Researcher: The target is single-stranded DNA-binding protein from Micrococcales, possibly just one domain: MAPVRNEVVLWGRLSAPAEQRELPSGDVIVTLRVVVARPAGPRRSSGSSTSRDSSPDSKVRSPGVDTIDVVCWSASTRRVALRLVGGEQIEVEGALRRRFFAAAAGRQSRYEVEATRVRRRGGRRRTSA

The starting nanobody, numbered sequentially like the target, is: QVQLVESGGGSVQAGGSLRLSCAASGSTSSIYALGWFRQAPGKEREGVAALYSRSGRTYYADSVKGRFTVSLDNAKNTVYLQMNSLKPEDTALYYCAATTSRPYDPLVEENYNYWGQGTQVTVSA

A model of the two together, with the target as the first chain:
Amino acid sequence: MAPVRNEVVLWGRLSAPAEQRELPSGDVIVTLRVVVARPAGPRRSSGSSTSRDSSPDSKVRSPGVDTIDVVCWSASTRRVALRLVGGEQIEVEGALRRRFFAAAAGRQSRYEVEATRVRRRGGRRRTSA
Amino acid sequence: QVQLVESGGGSVQAGGSLRLSCAASGSTSSIYALGWFRQAPGKEREGVAALYSRSGRTYYADSVKGRFTVSLDNAKNTVYLQMNSLKPEDTALYYCAATTSRPYDPLVEENYNYWGQGTQVTVSA
Repeated sequence: MAPVRNEVVLWGRLSAPAEQRELPSGDVIVTLRVVVARPAGPRRSSGSSTSRDSSPDSKVRSPGVDTIDVVCWSASTRRVALRLVGGEQIEVEGALRRRFFAAAAGRQSRYEVEATRVRRRGGRRRTSA
Repeated sequence: QVQLVESGGGSVQAGGSLRLSCAASGSTSSIYALGWFRQAPGKEREGVAALYSRSGRTYYADSVKGRFTVSLDNAKNTVYLQMNSLKPEDTALYYCAATTSRPYDPLVEENYNYWGQGTQVTVSA
């Protein structure tokens, strides 16, 4: 058998509380949006070549984030996702999915991560009482 | 993998009826939705009717609502399209399709990854 791989791991922040939805199929899903920071790049700035060509709208170090849509299908991932609060640091494991839909401007598509695991990311230091 | 074989096409006078069948084989337990699509000469292929395999919910193009009925026989892994009150504009090559993805819109052909060869339906005035 040929090997297959479609794996996504996200470490990021939940932007808002997860939402439960019913699809046209009758399935219940939970959706969430994960904000993933982009790492600061190495010396990608063009500072050595920049005498005065920067426009006022051009920011040198826009930190950049990716806002990733995540969907939970299983009962276990839905339950975990619904307990999260906005702003929490989370880890999502899953697969990249693309779906197509009809819109007024024609066929369009959306990418999302279908989660197989969602959890709070540890590392918050607990203070003793 | 899923294989799909359509049958039941033919010629009929306007006002008549036909029933199309589509036998599914292979990994059929992974099918999330089944659909019927059609392509008339000179036109793009369009969704006609679809059915979600687990819930049984059905969806229809506006042009066929009230005239066409999609159904599934789980024991035979066969989806049917009952076409009543046929009109000349229903003349087309009809395709059965299945998807193992989980589309939110079941009448959009790009969401389907398994296709039959098609069966011709011709409706004469």

Where do they meet?

Modeller: The binder's CDR2 and its CDR1 residue Y32 surround the target's P24–S25 loop. CDR3 lies across target strands bearing aromatic F100 and F101 and charged R99, R107, E112 and E114. Every structure and binding effect discussed here is computed rather than measured. Each mutant is compared with the reference, the best design so far.

Researcher: What does Y32F+R57S+R102T do?

Modeller: Binder Y32 hydrogen-bonds to target S25 and D27, while R57 and R102 form salt bridges with target E22 and E114. The mutant ranks far lower, with no reliable pose. Removing polar links from all three CDRs may be too much, though no single substitution can be blamed.

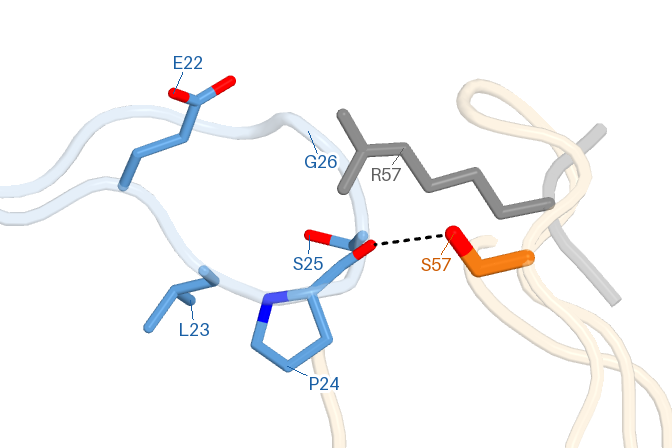
R57S beside target E22 to G26, with the old side chain gray, the new one orange and target residues blue. These views use one predicted model apiece and draw its polar contacts as dashes; a bond that most other predictions lack is treated as absent in the text.

Researcher: And R54K+R57H+D105E?

Modeller: Binder R54 has no steady partner, R57 pairs with target E22, and D105 grazes target F100 to A102. The ranking is essentially unchanged, so the reference stays. K54 remains free, H57 trades the salt bridge for a bond to the target's S25 backbone, and E105 reaches target F101 and A102. Gains may offset losses.

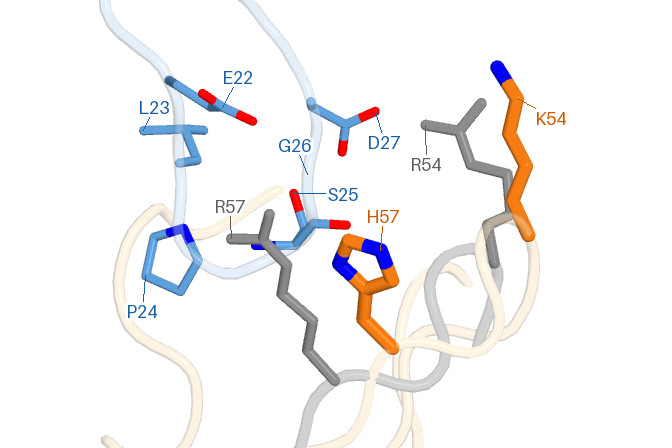
R57H and R54K beside target E22 to D27.

Researcher: What about Y52L+Y59L+N111L?

Modeller: Both tyrosines rest on target P24, and Y59 and N111 hydrogen-bond to the target backbone at P24 and F100. The predicted effect is strongly negative. L52 and L59 still touch the loop, but L111 disengages. Leucine's side chain cannot form hydrogen bonds, which probably contributes.

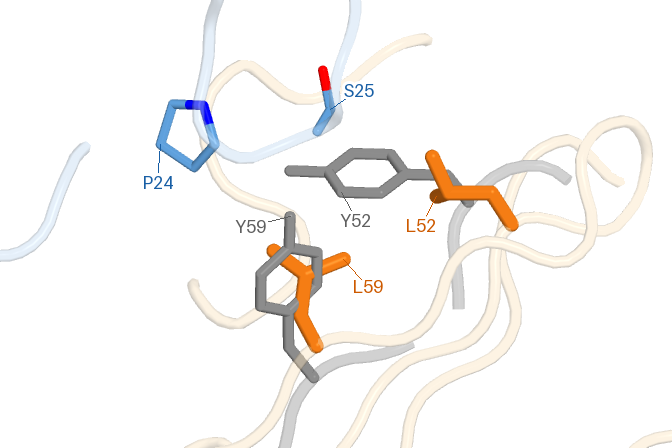
Y52L and Y59L with target P24 and S25.

Researcher: How does Y32K+R57I+Y59I fare?

Modeller: The original residues all hydrogen-bond to the target's P24–S25 loop, and R57 also pairs with target E22. This mutant is predicted to bind worse. K32 loses steady contact, I57 rests on target S25, and I59 only brushes target P24. Branched hydrocarbons seem poor replacements for that polar network.

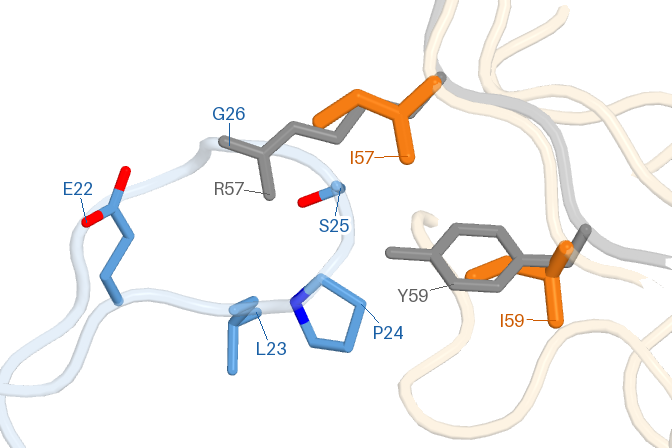
R57I and Y59I alongside target E22 to G26.

Researcher: What happens with R54Y+R57F+Y59D?

Modeller: Binder R54 is unengaged, while R57 and Y59 both bond to the target's P24 backbone. The mutant ranks lower. F57 lies against target S25 and G26, but neither Y54 nor D59 finds a lasting partner. Aspartate is probably too short to cover the proline as tyrosine does.

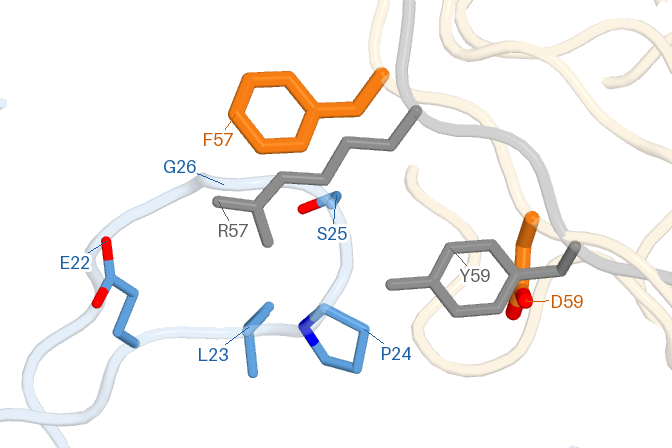
R57F and Y59D near target E22 to G26.

Researcher: And Y52W+R57G+Y59F?

Modeller: All three original residues contact target P24, Y52 through packing and the others with hydrogen bonds. Predicted binding is far worse, and no dependable pose emerges. Losing both donors while enlarging binder position 52 may spoil the fit around the loop.

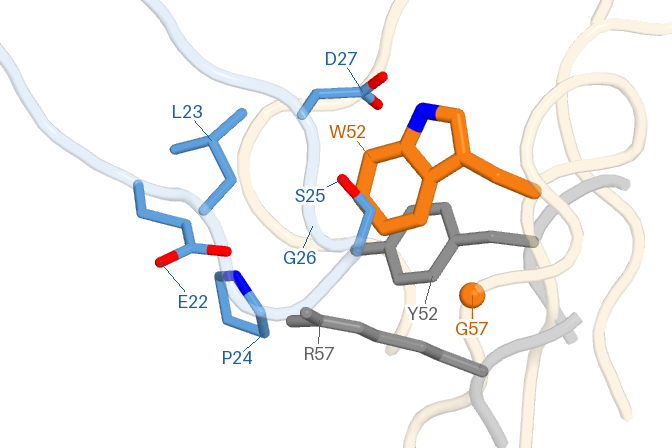
R57G and Y52W with target E22 to D27.

Researcher: What follows from Y32R+E110P+N111I?

Modeller: Binder Y32 bonds to target S25 and D27, E110 pairs with target R107, and N111 bonds to the target's F100 backbone. The mutant ranks far lower. R32 disengages, while P110 and I111 still touch target F100 but lack the polar links. Packing alone appears insufficient.

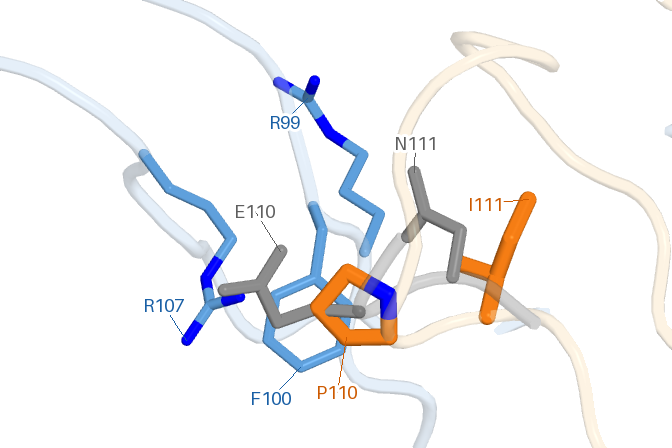
E110P and N111I beside target R99, F100 and R107.

Researcher: How about Y52P+R57Y+E110S?

Modeller: Binder Y52 sits against target P24 and S25, while R57 and E110 pair with target E22 and R107. The predicted effect is negative and large, with no trustworthy pose. Both charges disappear, and proline may also distort CDR2.

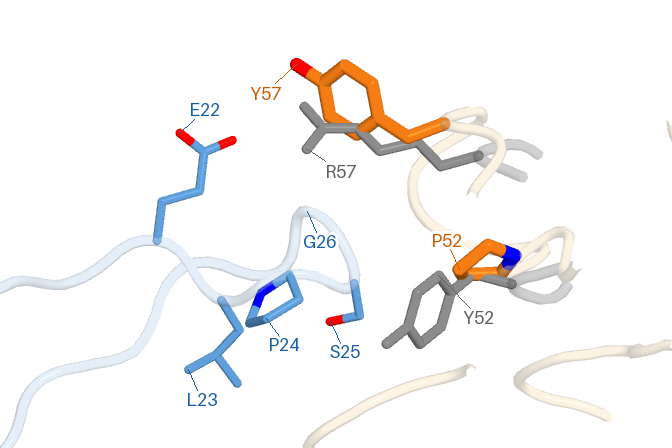
R57Y and Y52P next to target E22 to G26.

Researcher: What does Y32R+S55G+Y104R do?

Modeller: Binder Y32 and S55 bond to target S25, while Y104 lies on target L23 and R99 and bonds to target E112. The mutant ranks lower. R32 and G55 lose contact. R104 forms a salt bridge with target E112 but approaches target R21 and R99, so repulsion between like charges may undercut that gain.

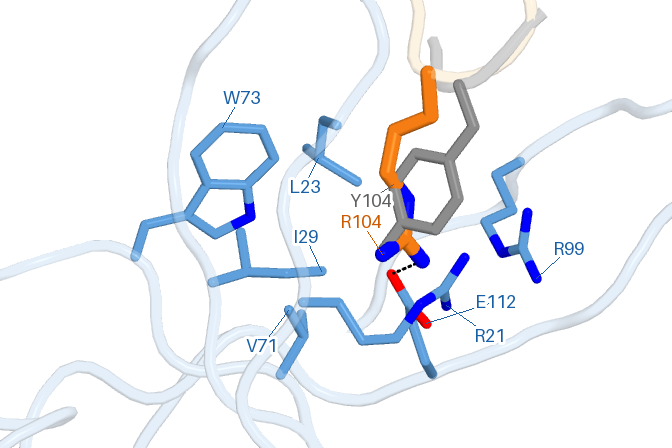
Y104R among target R21, L23, W73, R99 and E112.

Researcher: And R102K+P103I+E109P?

Modeller: Binder R102 lies on target W73 and pairs with target E114, whereas P103 and E109 have no steady partners. This mutant ranks higher and becomes the reference. K102 keeps both interactions, I103 stays free, and P109 meets target R107. Binder D105 also gains a bond to the target's A102 backbone. Relocating a proline may shape CDR3 favorably, but no substitution is isolated.

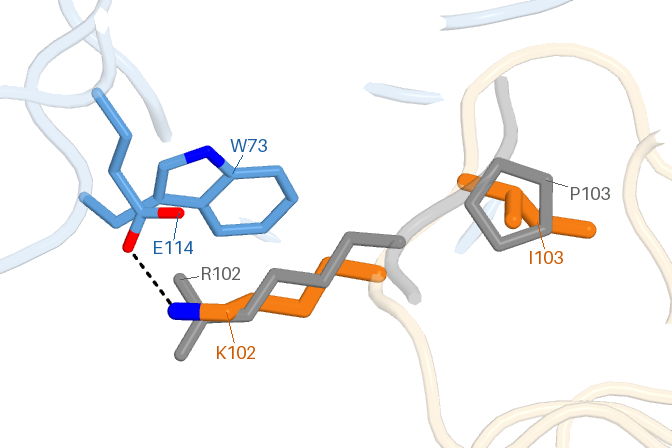
R102K and P103I with target W73 and E114.

Researcher: What about Y52W+Y104W+V108D?

Modeller: Binder Y52 now touches target S25, Y104 contacts target I29, R99 and E112, and V108 nestles against target F100, F101 and R107. The mutant is predicted to bind far worse, and its placement is uncertain. Aspartate probably suits the phenylalanines poorly, and the tryptophans may crowd their sites.

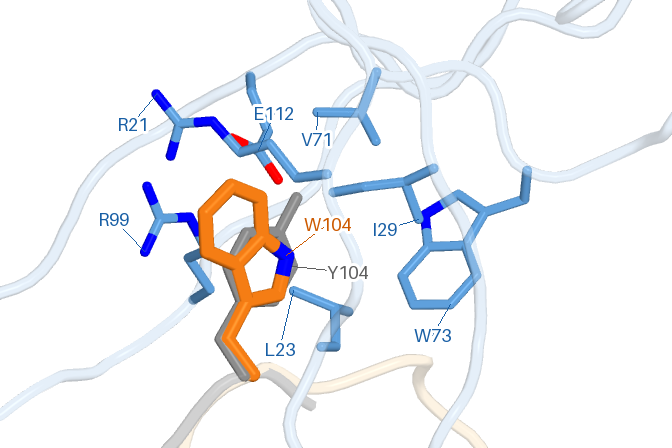
Y104W amid target L23, I29, W73, R99 and E112.

Researcher: How does Y52S+R57W+K102F compare?

Modeller: Binder Y52 touches target S25, while R57 and K102 pair with target E22 and E114. The predicted effect is negative. S52 loses contact, W57 touches target S25 and bonds to target D27, and F102 lies against target W73 and E114. The new rings apparently fail to compensate for two salt bridges and the tyrosine's packing.

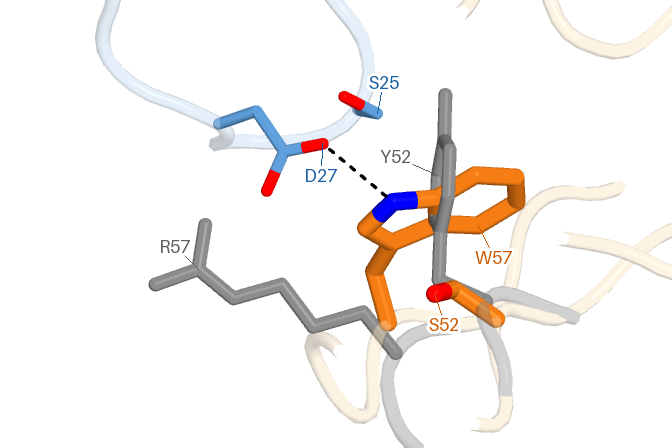
R57W and Y52S near target S25 and D27, with the old binder overlaid on the new pose.

Researcher: And Y59V+Y104E+N111F?

Modeller: Binder Y59 covers target P24, Y104 bonds to target E112, and N111 to the target's F100 backbone. This mutant ranks far lower and cannot be placed with confidence. E104 might repel target E112, and F111 lacks asparagine's hydrogen-bonding amide.

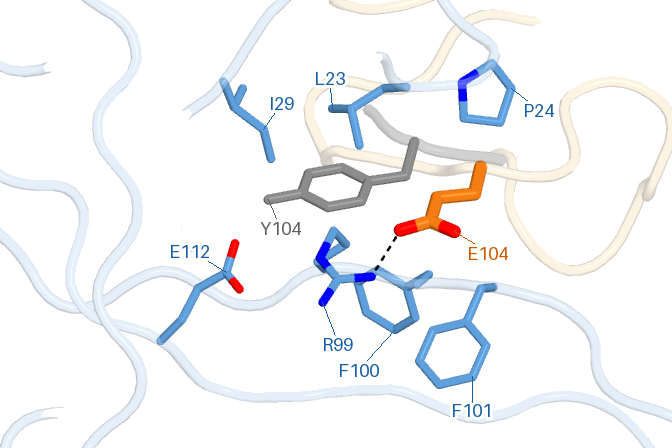
Y104E with target L23, I29, R99, F100 and E112.

Researcher: What happens with Y32W+Y59F+V108L?

Modeller: Binder Y32 bonds to target S25 and D27, Y59 touches target P24, and V108 meets target F100, F101 and R107. Predicted binding is worse. F59 and L108 preserve their packing, but W32 rests on target W73 without tyrosine's bonds. Binder D105 and N111 also lose their bonds to the target backbone, so missing hydrogen bonds are a plausible cause.

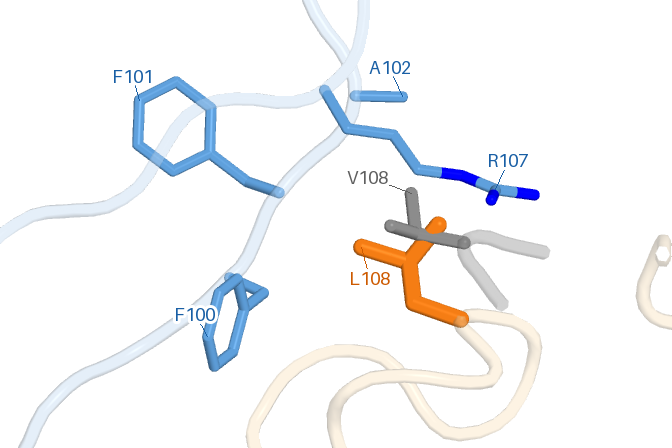
V108L against target F100, F101, A102 and R107.

Researcher: How about I103M+Y104L+E110S?

Modeller: Binder I103 is unengaged, Y104 contacts target I29, R99 and E112, and E110 pairs with target R107. The predicted effect is strongly negative, leaving no reliable pose. Removing the tyrosine's ring and hydroxyl along with the glutamate's charge probably loosens CDR3 at two points.

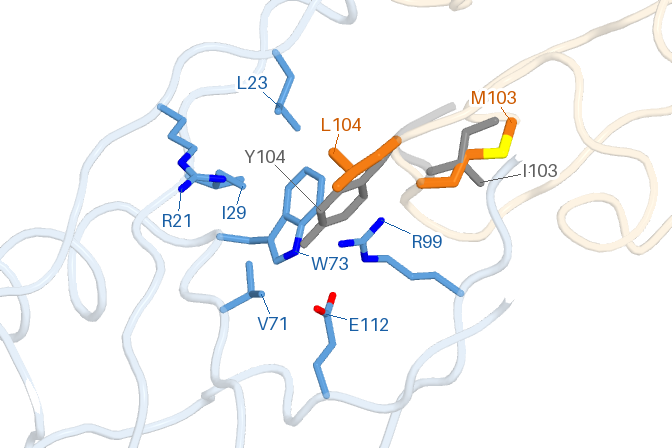
Y104L and I103M near target L23, I29, W73, R99 and E112.

Researcher: What does Y32K+D105S+V108L do?

Modeller: Binder Y32 bonds to target S25 and D27, D105 bonds to the target's A102 backbone, and V108 sits on target F100 and F101. The mutant ranks far lower. L108 keeps its contacts, but K32 disengages and S105 merely skims the surface. Binder R57 also loses its salt bridge with target E22. Polar losses in both patches likely add up.

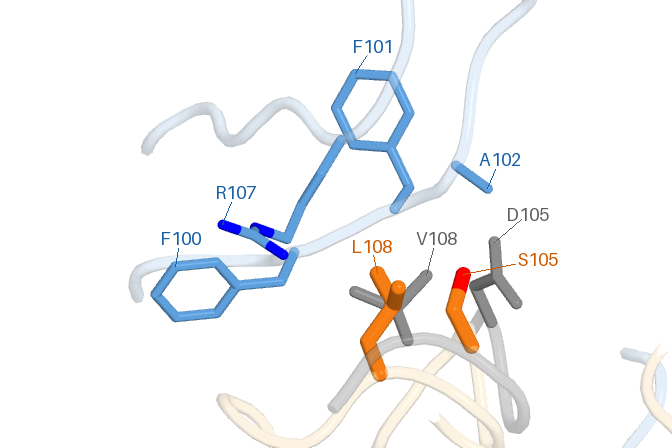
V108L and D105S beside target F100, F101, A102 and R107.

Researcher: And Y32F+Y52N+K102R?

Modeller: Binder Y32 bonds to target S25 and D27, Y52 touches target S25, and K102 contacts target W73 and E114. This mutant is predicted to bind worse. R102 retains lysine's partners, F32 touches only target W73, and N52 scarcely reaches target D27. Binder R57 loses its salt bridge too, suggesting that the damage lies around the target loop.

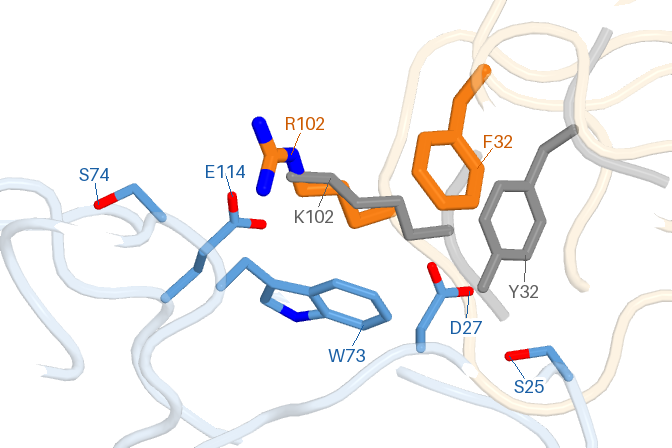
Y32F and K102R with target S25, D27, W73 and E114.

Researcher: What about Y52F+K102R+D105E?

Modeller: Binder Y52 touches target S25, K102 contacts target W73 and E114, and D105 meets target F101 and A102. The predicted effect is positive, making this the reference. F52 covers target P24 and S25, R102 keeps the same partners, and E105 lies on target F101 without aspartate's backbone bond. Binder Y104 regains target L23. Improved packing may help, though the contacts do not clearly explain the gain.

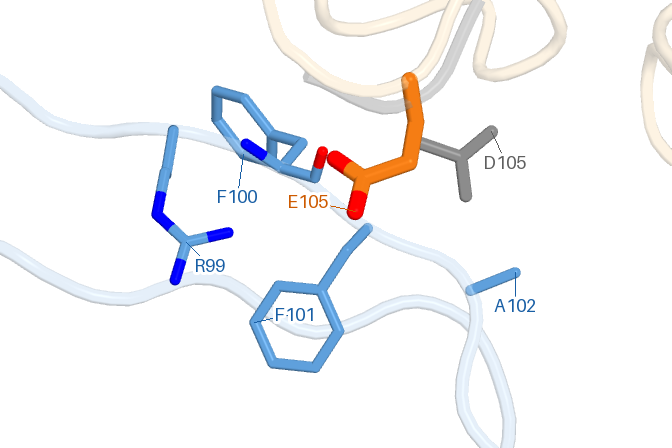
D105E alongside target R99 to A102.

Researcher: Which design is best overall?

Modeller: That last mutant, which ranks far higher than the start. It carries Y52F+P103I+D105E+E109P, with position 102 back to arginine: QVQLVESGGGSVQAGGSLRLSCAASGSTSSIYALGWFRQAPGKEREGVAALFSRSGRTYYADSVKGRFTVSLDNAKNTVYLQMNSLKPEDTALYYCAATTSRIYEPLVPENYNYWGQGTQVTVSA

Its confidently predicted interface also has binder R54 pairing with target D27, and framework residues E44 and R45 contacting target R107.

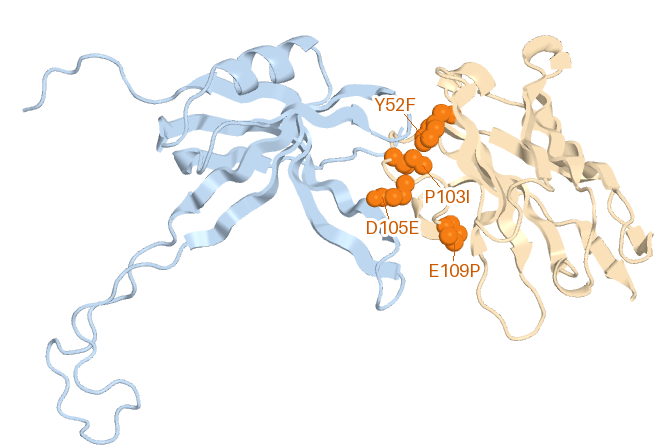
The whole final complex, with the target pale blue, the binder pale orange and side chains that differ from the start as orange spheres.

Researcher: So what does this target want from a binder?

Modeller: The substitutions come in groups, so preferences at single positions are inferences. Around the target's P24–S25 loop, the predictions favor hydrogen bonds plus flat rings: binder tyrosines at 32 and 59, serine at 55, and phenylalanine or tyrosine at 52. Binder R57 adds a salt bridge to target E22, although histidine is tolerated in one combination.

In CDR3, they favor arginine or lysine at 102 for target W73 and E114, and tyrosine at 104 to meet target L23, I29 and R99 while bonding to target E112. Around target F100, F101 and R107, they favor an acidic residue at binder 105, compact V108, negatively charged E110 and hydrogen-bonding N111, with I103 and P109 possibly shaping the loop.

The predictions argue against stripping several polar links at once, even when packing survives. They also disfavor combinations that replace binder Y32 or Y104, put tryptophan or a nonaromatic residue at 52, or place a charge at 108 against the target's phenylalanines.